The starting design is a 94-residue helical minibinder against the putative damage-inducible protein DinB from Thermoactinomycetaceae. Every structure and outcome here reflects a computed view of the interface, and none is a lab measurement.

Target: MTKEEYLNDWKRSRAYTRNVMEAMPEDRADFRPADGMMSFREQLLHILYAEEWFLRGILENDWEQRSEFTAENHPDLPSVKAAYPSASERHWKWIEGMEDLEELVKTPLSDQPIPKKTLLRKLVGHEIHHRGQLIVYLRMCGAEPPAYQV

Starting binder: HRRRLSARDRDRARFIARLLRRLRRRASNNPSFSRRVDRIVERFERRIEEIEAASSSSSSSAARRRRSLSTQQRYRLLFMIEMLEEDLAAEQQQ

This is the structural model for those sequences.
Amino acid sequence: MTKEEYLNDWKRSRAYTRNVMEAMPEDRADFRPADGMMSFREQLLHILYAEEWFLRGILENDWEQRSEFTAENHPDLPSVKAAYPSASERHWKWIEGMEDLEELVKTPLSDQPIPKKTLLRKLVGHEIHHRGQLIVYLRMCGAEPPAYQV
Amino acid sequence: HRRRLSARDRDRARFIARLLRRLRRRASNNPSFSRRVDRIVERFERRIEEIEAASSSSSSSAARRRRSLSTQQRYRLLFMIEMLEEDLAAEQQQ
Repeated sequence: MTKEEYLNDWKRSRAYTRNVMEAMPEDRADFRPADGMMSFREQLLHILYAEEWFLRGILENDWEQRSEFTAENHPDLPSVKAAYPSASERHWKWIEGMEDLEELVKTPLSDQPIPKKTLLRKLVGHEIHHRGQLIVYLRMCGAEPPAYQV
Repeated sequence: HRRRLSARDRDRARFIARLLRRLRRRASNNPSFSRRVDRIVERFERRIEEIEAASSSSSSSAARRRRSLSTQQRYRLLFMIEMLEEDLAAEQQQ
């Protein structure tokens, strides 16, 4: 997979996530299916948090960085919706600026260094995983999920 | 204003601790994965185990705050667990 192909997949995945986000009524954003599970709003923030933490870890070799994408900093669905465009543009630019996707990166996830491209693939898969859960949240709240997107 | 440890925050920490224990069991027959899990657990295990082991009689508010996972720690830990579970499942299918 080339970087261009990856970025196209990444953009399509993010667009679908944002459509799912737009489908939730604002007064249901803190719905959670069971105790201990993340709410709809927390899931959306987790997607951004994980992505920013991972990308900064790859680019700066610093895995202790904090992120703004917490429920405390984004207390309602409008604030999450406002964060997604700028965060997504920033993350896209970071990925676009990466050179040599075969380069190995040390991470806290493995004893051995992992290629950048392998780590990037994990990010789209992670978003897809959580977006799939969010579609179920929509249905449990009586909201209509957006059309399926690939 | 001042953040407080909530019952919801404790429930989330316990949920993550259960996920970690499950991951440790599933990885127990794979030394490479066991080492990766141990590195994660070492960063968080004492705090999680203290939360799980604490009796209702055990601690002041400050002690409870030390035992809780911060929002930053929960988000990072959850993502790390998810990535390791994916890798373990992929290796077992091969």

The binder's third helix does most of the touching. Its Tyr75, Arg76, Phe79 and Met80 lie along a target surface that includes His46, Tyr49, Trp53 and Leu109. Further along, its Glu82 meets a cluster of target histidines, and its Glu86 and Asp87 pair with target Lys122. The second helix reaches the target loop from Leu109 to Asp111, while the first sits near target Arg32, Gly36 and Glu42. Each candidate is built on the best design so far, the parent, and compared with it.

When R12M/R76Q is introduced, the predicted complex is weaker. In the parent, binder Arg12 forms a salt bridge with target Glu42, and binder Arg76 lies against target Tyr49 and Trp53, hydrogen bonding to the tyrosine. The candidate cannot be placed reliably on the target, so there are no new contacts to read, and neither edit can be singled out.

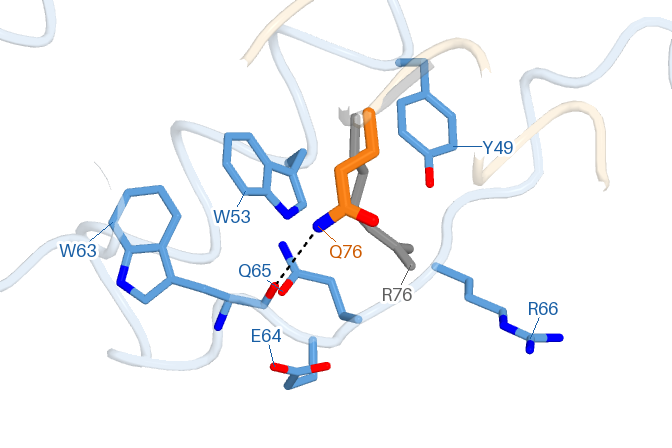
R76Q is shown near target Tyr49, Trp53 and Glu64, with the old side chain gray, the new one orange and target residues blue. Only one of the repeated predictions is pictured each time, with dashes for its possible hydrogen bonds; only those that persist from model to model count as bonds in the text.

The Q73S variant is predicted to engage the target about as strongly as the parent does. Neither glutamine nor serine at this third-helix position keeps up a target contact. Neighboring binder Gln72 loses its backbone hydrogen bond to target Tyr49, apparently at little cost. The parent stays.

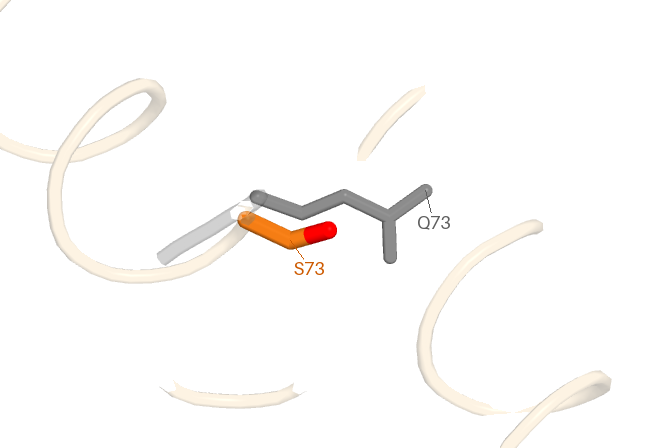
Q73S is shown with no target residue near enough to draw.

The binder is altered by R76E, and its modelled grip loosens. Arginine's hydrogen bond to target Tyr49 and its packing against Tyr49 and Trp53 give way to a complex with no dependable arrangement. A long cationic side chain generally suits aromatic rings, and glutamate is probably a poor substitute. The edit is dropped.

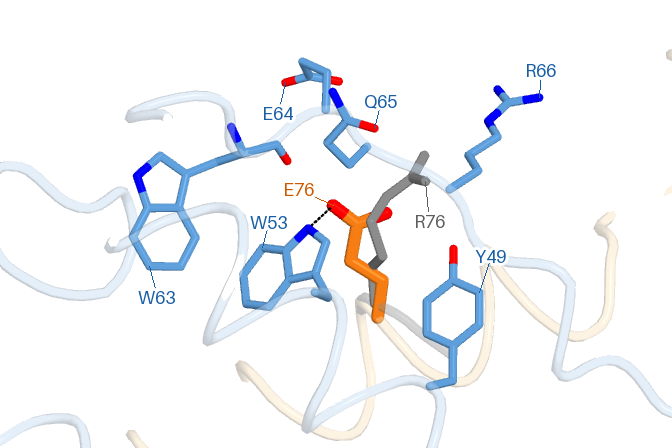
R76E is shown beside target Tyr49, Trp53, Trp63 and Glu64.

With E82Y, the computed complex is much tighter. Binder Glu82, in the third helix, hydrogen bonds to target His46, His126 and His130. Tyrosine instead bonds to the backbone of target Gly125 and His126 and rests against those residues and His129. The likely gain is a ring that covers this part of the target helix while still offering a polar tip. Binder Tyr75 also picks up target Met38, although some packing elsewhere is lost. This candidate becomes the parent.

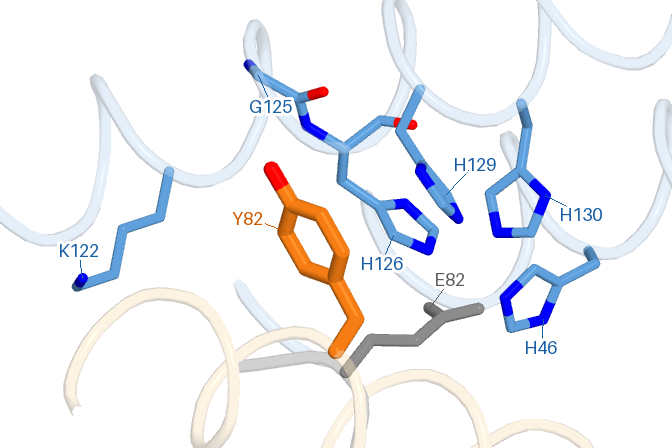
E82Y is shown among target His46, Gly125, His126, His129 and His130.

The R74F variant is expected to bind far less strongly than the parent. Binder Arg74, in the third helix, has no lasting target contact, whereas phenylalanine reaches target Met38. Meanwhile, binder Arg36 comes off target Ser110, and binder Arg8 and Arg12 no longer sit near the like charge of target Arg32. These changes do not explain so large a loss, and Arg74 stays.

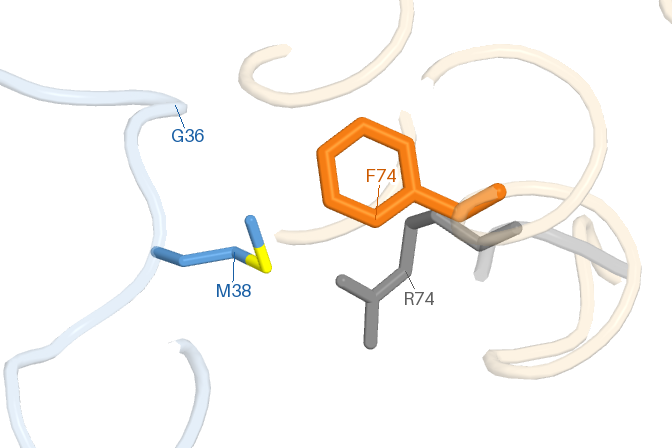
R74F is shown next to target Gly36 and Met38.

The M80F edit loosens the predicted grip considerably. In this parent, binder Met80 touches target Leu109, and phenylalanine extends that to Trp53 and Pro108. However, binder Ile40 loses target Leu109, binder Tyr75 loses target Leu45, and binder Thr71 loses its hydrogen bond to target Glu72. Perhaps the rigid ring shifts the helices where flexible methionine can adapt. Methionine is kept.

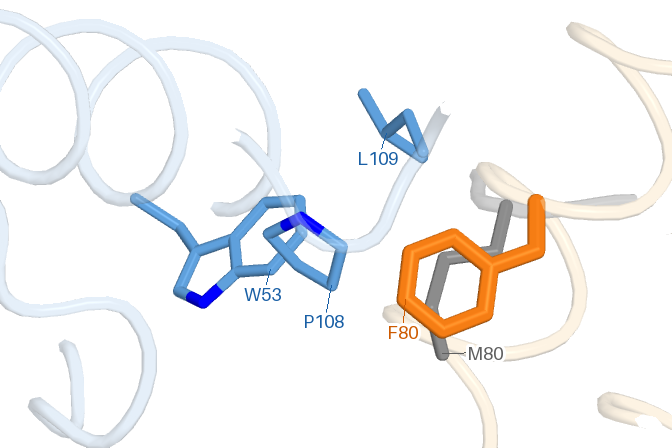
M80F is shown against target Trp53, Pro108 and Leu109.

When Q72R/Y82E is introduced, the modelled complex is far weaker. The pair removes binder Gln72, which hydrogen bonds to target Tyr49 and the Ser67 backbone, and takes the tyrosine ring away from target Gly125, His126 and His129. No trustworthy placement emerges for the new residues. Undoing E82Y plausibly accounts for much of the loss, but the share due to Arg72 is unknown. Both edits are discarded.

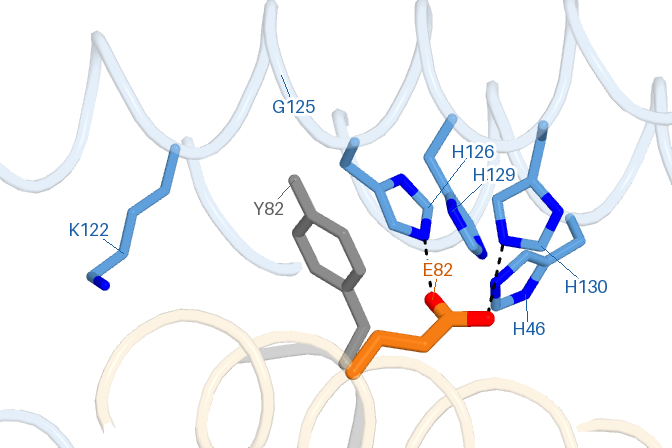
Y82E is shown with target His46, Gly125, His126, His129 and His130.

The Q72M variant is computed to hold the target less strongly than the parent does. Methionine preserves glutamine's packing against target Tyr49 and Arg66 but loses the hydrogen bonds to Tyr49 and the Ser67 backbone. The bond from binder Thr71 to target Glu72 also goes. This suggests that binder position 72 needs a polar group, and the parent is unchanged.

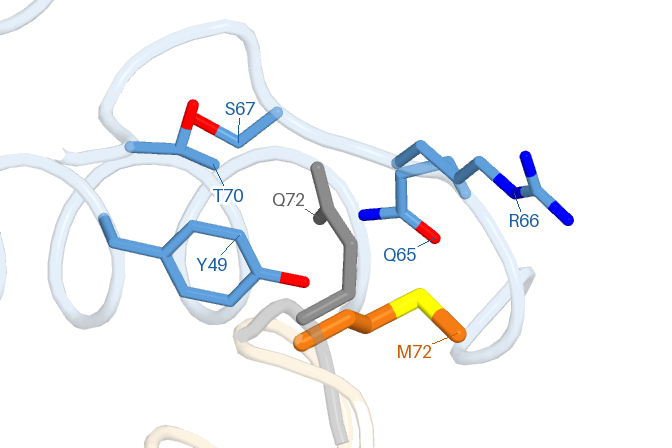
Q72M is shown near target Tyr49, Arg66 and Ser67.

The binder is altered by R76E, now alongside Tyr82, and its expected grip is greatly loosened. Here binder Arg76 has a salt bridge to target Glu64 as well as its contacts with Tyr49 and Trp53. Glutamate only grazes target Tyr49, Trp53 and Gln65, and the second helix loses packing against target Leu109 and Ser110. A shorter, negative side chain seems ill suited to aromatic rings bordered by an acid, so Arg76 remains.

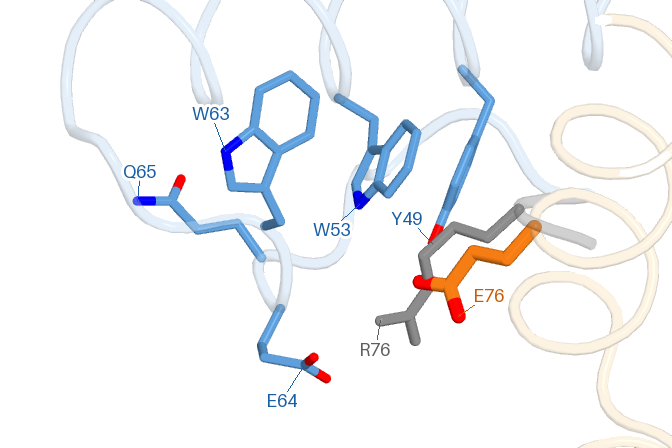
R76E is shown with target Tyr49, Trp53, Glu64 and Gln65.

With R36Q/D87K, the predicted complex is much weaker. Binder Arg36, in the second helix, hydrogen bonds to the target Leu109 backbone and leans on Ser110, while glutamine merely brushes that loop. In the third helix, binder Asp87 pairs with target Lys122, and lysine trades that salt bridge for a hydrogen bond to target Ser110. Either loss could matter, and neither edit is kept.

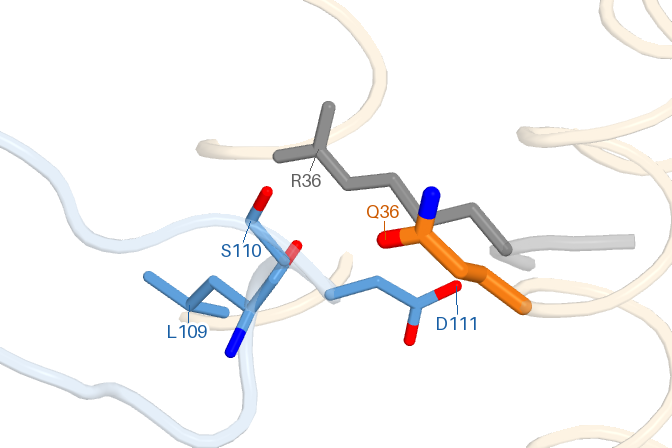
R36Q is shown beside target Leu109, Ser110 and Asp111.

The L69D/Q72S variant is predicted to engage the target far more strongly than the parent. Binder Leu69, in the third helix, has no stable partner, but aspartate forms a salt bridge with target Arg66. Binder Ser72 keeps the hydrogen bond and packing with target Tyr49 while letting go of Arg66 and Ser67. Binder Phe44, Arg67 and Ser68 gain contacts with target Trp53, Glu72 and Thr70, respectively. The smaller serine may make room for the new charge pair, though the credit cannot be divided. Both edits join E82Y in the new parent.

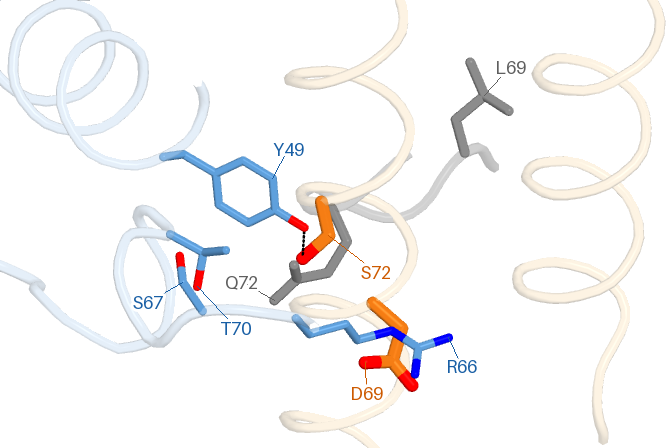
L69D and Q72S are shown with target Tyr49, Arg66, Ser67 and Thr70.

Altering the binder by R8Q/Y75N sharply loosens its computed grip. Binder Arg8, in the first helix, sits near the like charge of target Arg32, and glutamine makes only glancing contact there. Binder Tyr75 nestles among target Met38, Leu45, His46, Tyr49 and Thr70 and hydrogen bonds to the Ala71 backbone, whereas asparagine retains only Tyr49. The missing ring is the likelier cause, but this pair alone cannot establish that. The parent stands.

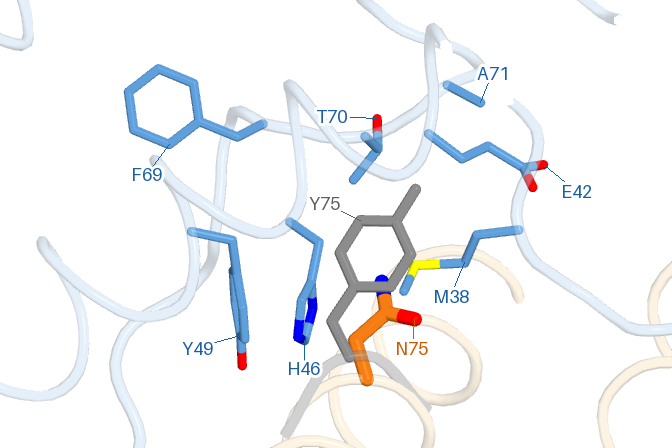
Y75N is shown among target Met38, His46, Tyr49, Thr70 and Ala71.

When D69L/Y75F is introduced, the complex is expected to be weaker. Leucine at binder position 69 forfeits the salt bridge to target Arg66. Binder Phe75 keeps most of the tyrosine's packing and adds target Glu42, but loses target Thr70 and the bond to the Ala71 backbone. Because the charge and the hydroxyl disappear together, their separate value is unclear. Neither edit carries forward.

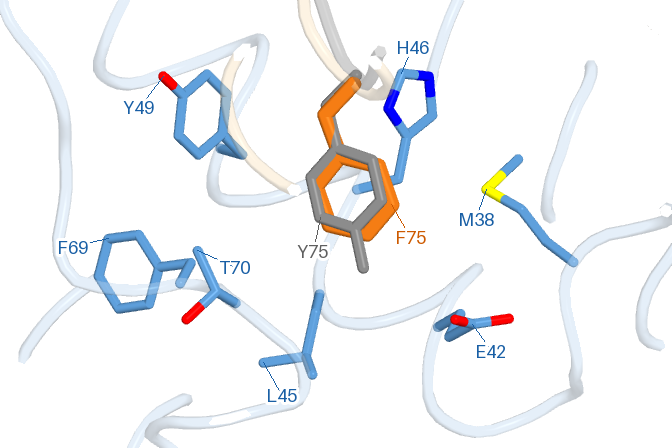
Y75F is shown with target Met38, Glu42, Leu45, His46 and Tyr49.

The L88V variant engages the target less strongly than the parent in the prediction. Neither residue, near the end of the third helix, makes a persistent target contact. Still, binder Tyr75 loses its bond to target Ala71, and binder Met80 loses target Phe54. Valine is less favorable in helices than leucine, so an indirect effect is possible, though the contacts do not settle it. Leu88 is retained.

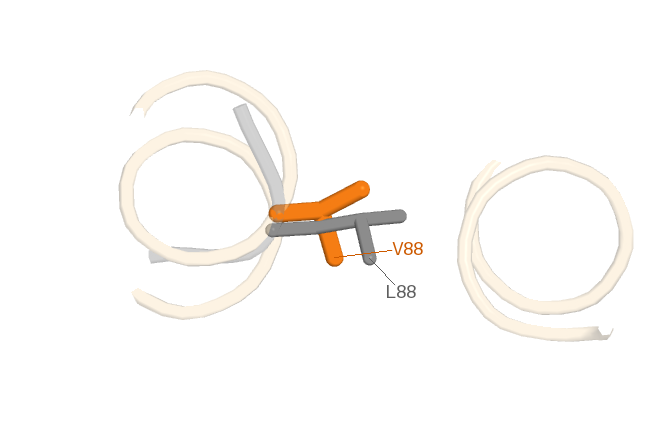
L88V is shown without target residues, as none lies close enough.

The binder is altered by R67A/Y75N, and its modelled hold becomes much looser. Alanine removes the packing of binder Arg67, in the third helix, against target Glu72. Asparagine again shrinks the broad footprint of binder Tyr75 to target Tyr49 alone. Suspicion falls on the recurring Y75N, although R67A may contribute. The candidate is set aside.

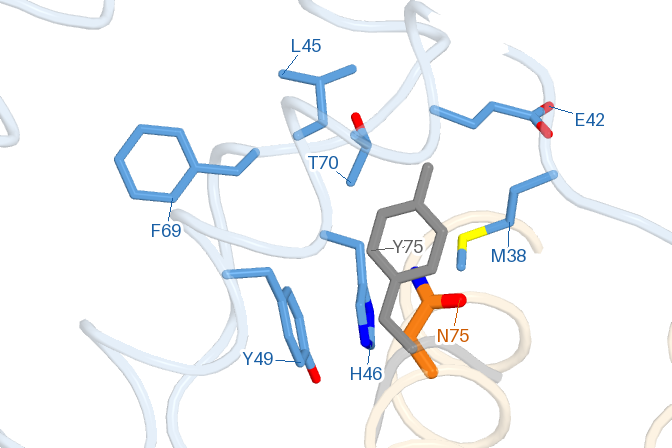
Y75N is shown near target Met38, Leu45, His46, Tyr49 and Thr70.

With Y75N alone, the predicted complex is far weaker. Asparagine touches target Tyr49 but none of the tyrosine's other partners, and binder Arg67, Ser68 and Thr71 lose contacts with the target loop at Thr70 and Glu72. This edit is therefore sufficient for a large loss. The ring probably both fills the space beside the target helix and helps seat that loop, and Tyr75 stays.

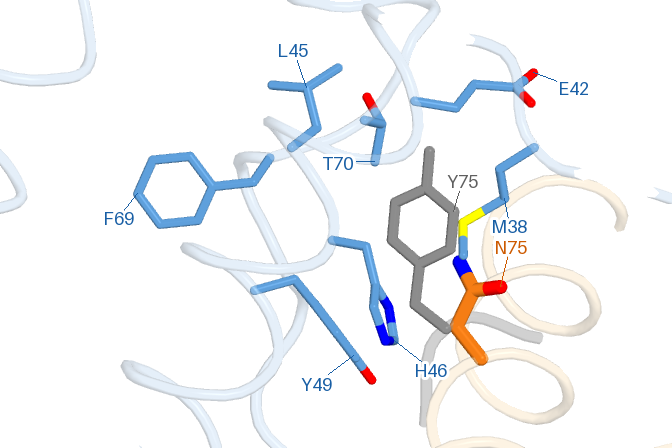
Y75N is shown against target Leu45, His46, Tyr49, Phe69 and Thr70.

The Q73S/Y75N variant is computed to bind far less strongly than the parent. Binder position 73 has no steady partner before or after, and binder Asn75 is again left with target Tyr49. New contacts, including a salt bridge from binder Arg8 to target Glu42, do not compensate. Given how each edit behaves alone, Y75N is the probable cause, and the pair is dropped.

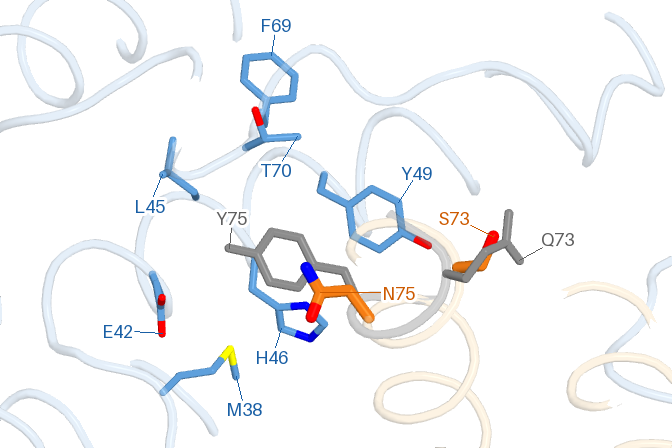
Q73S and Y75N are shown with target Met38, His46, Tyr49 and Thr70.

The D11A/R64K edits leave the expected grip about as it was. In the first helix, alanine still touches target Asp35 while removing the like charge of binder Asp11. In the third, lysine preserves the packing of binder Arg64 against target Glu72 and adds a hydrogen bond to its backbone. Both changes look helpful, and the contacts do not explain the lack of gain. The parent is retained.

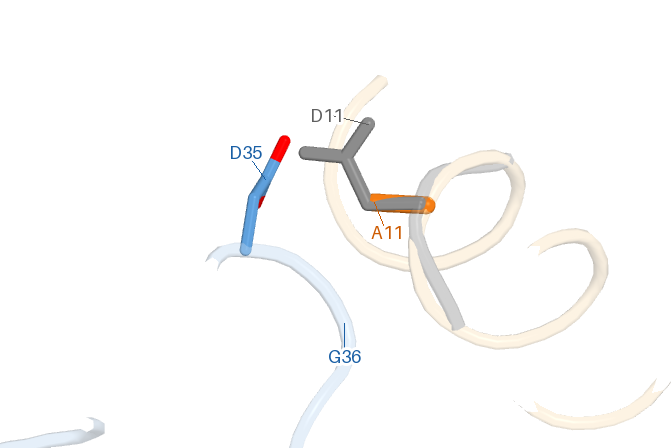
D11A is shown beside target Asp35 and Gly36.

The best design overall carries L69D/Q72S/E82Y. It is predicted to bind far better than the starting design, and its interface is modelled with confidence.

Final binder: HRRRLSARDRDRARFIARLLRRLRRRASNNPSFSRRVDRIVERFERRIEEIEAASSSSSSSAARRRRSDSTSQRYRLLFMIYMLEEDLAAEQQQ

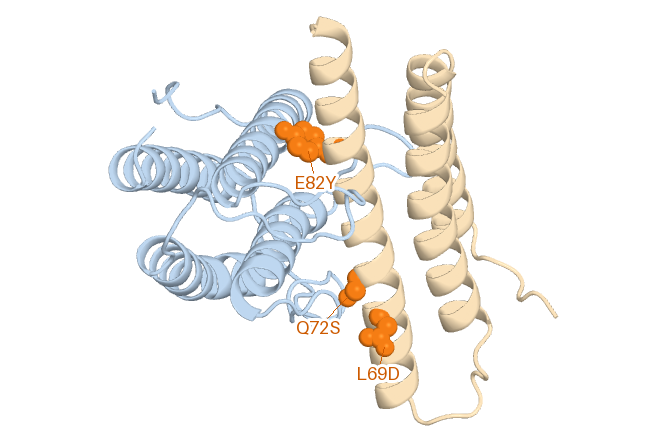
The whole final complex is shown with the target pale blue, the binder pale orange and the side chains that differ from the start as orange spheres.

For this target, the predictions favor a third helix anchored by tyrosines at binder positions 75 and 82, one spanning target Met38, His46, Tyr49 and Thr70, the other lying against target His126 and His129. Between them, they favor Arg76 against target Tyr49 and Trp53, and flexible Met80 by target Leu109. Binder Phe79 also packs extensively, though it is untested. Binder Asp69 and Ser72 are favored as a pair, an acid for target Arg66 and a small hydrogen-bonding side chain for target Tyr49. Binder Arg36 and Asp87 look worth keeping, on joint evidence only. The predictions argue against asparagine at binder position 75, an acid at 76 or 82, methionine at 72, valine at 88, and phenylalanine at 74 or 80, even though those rings add local contacts.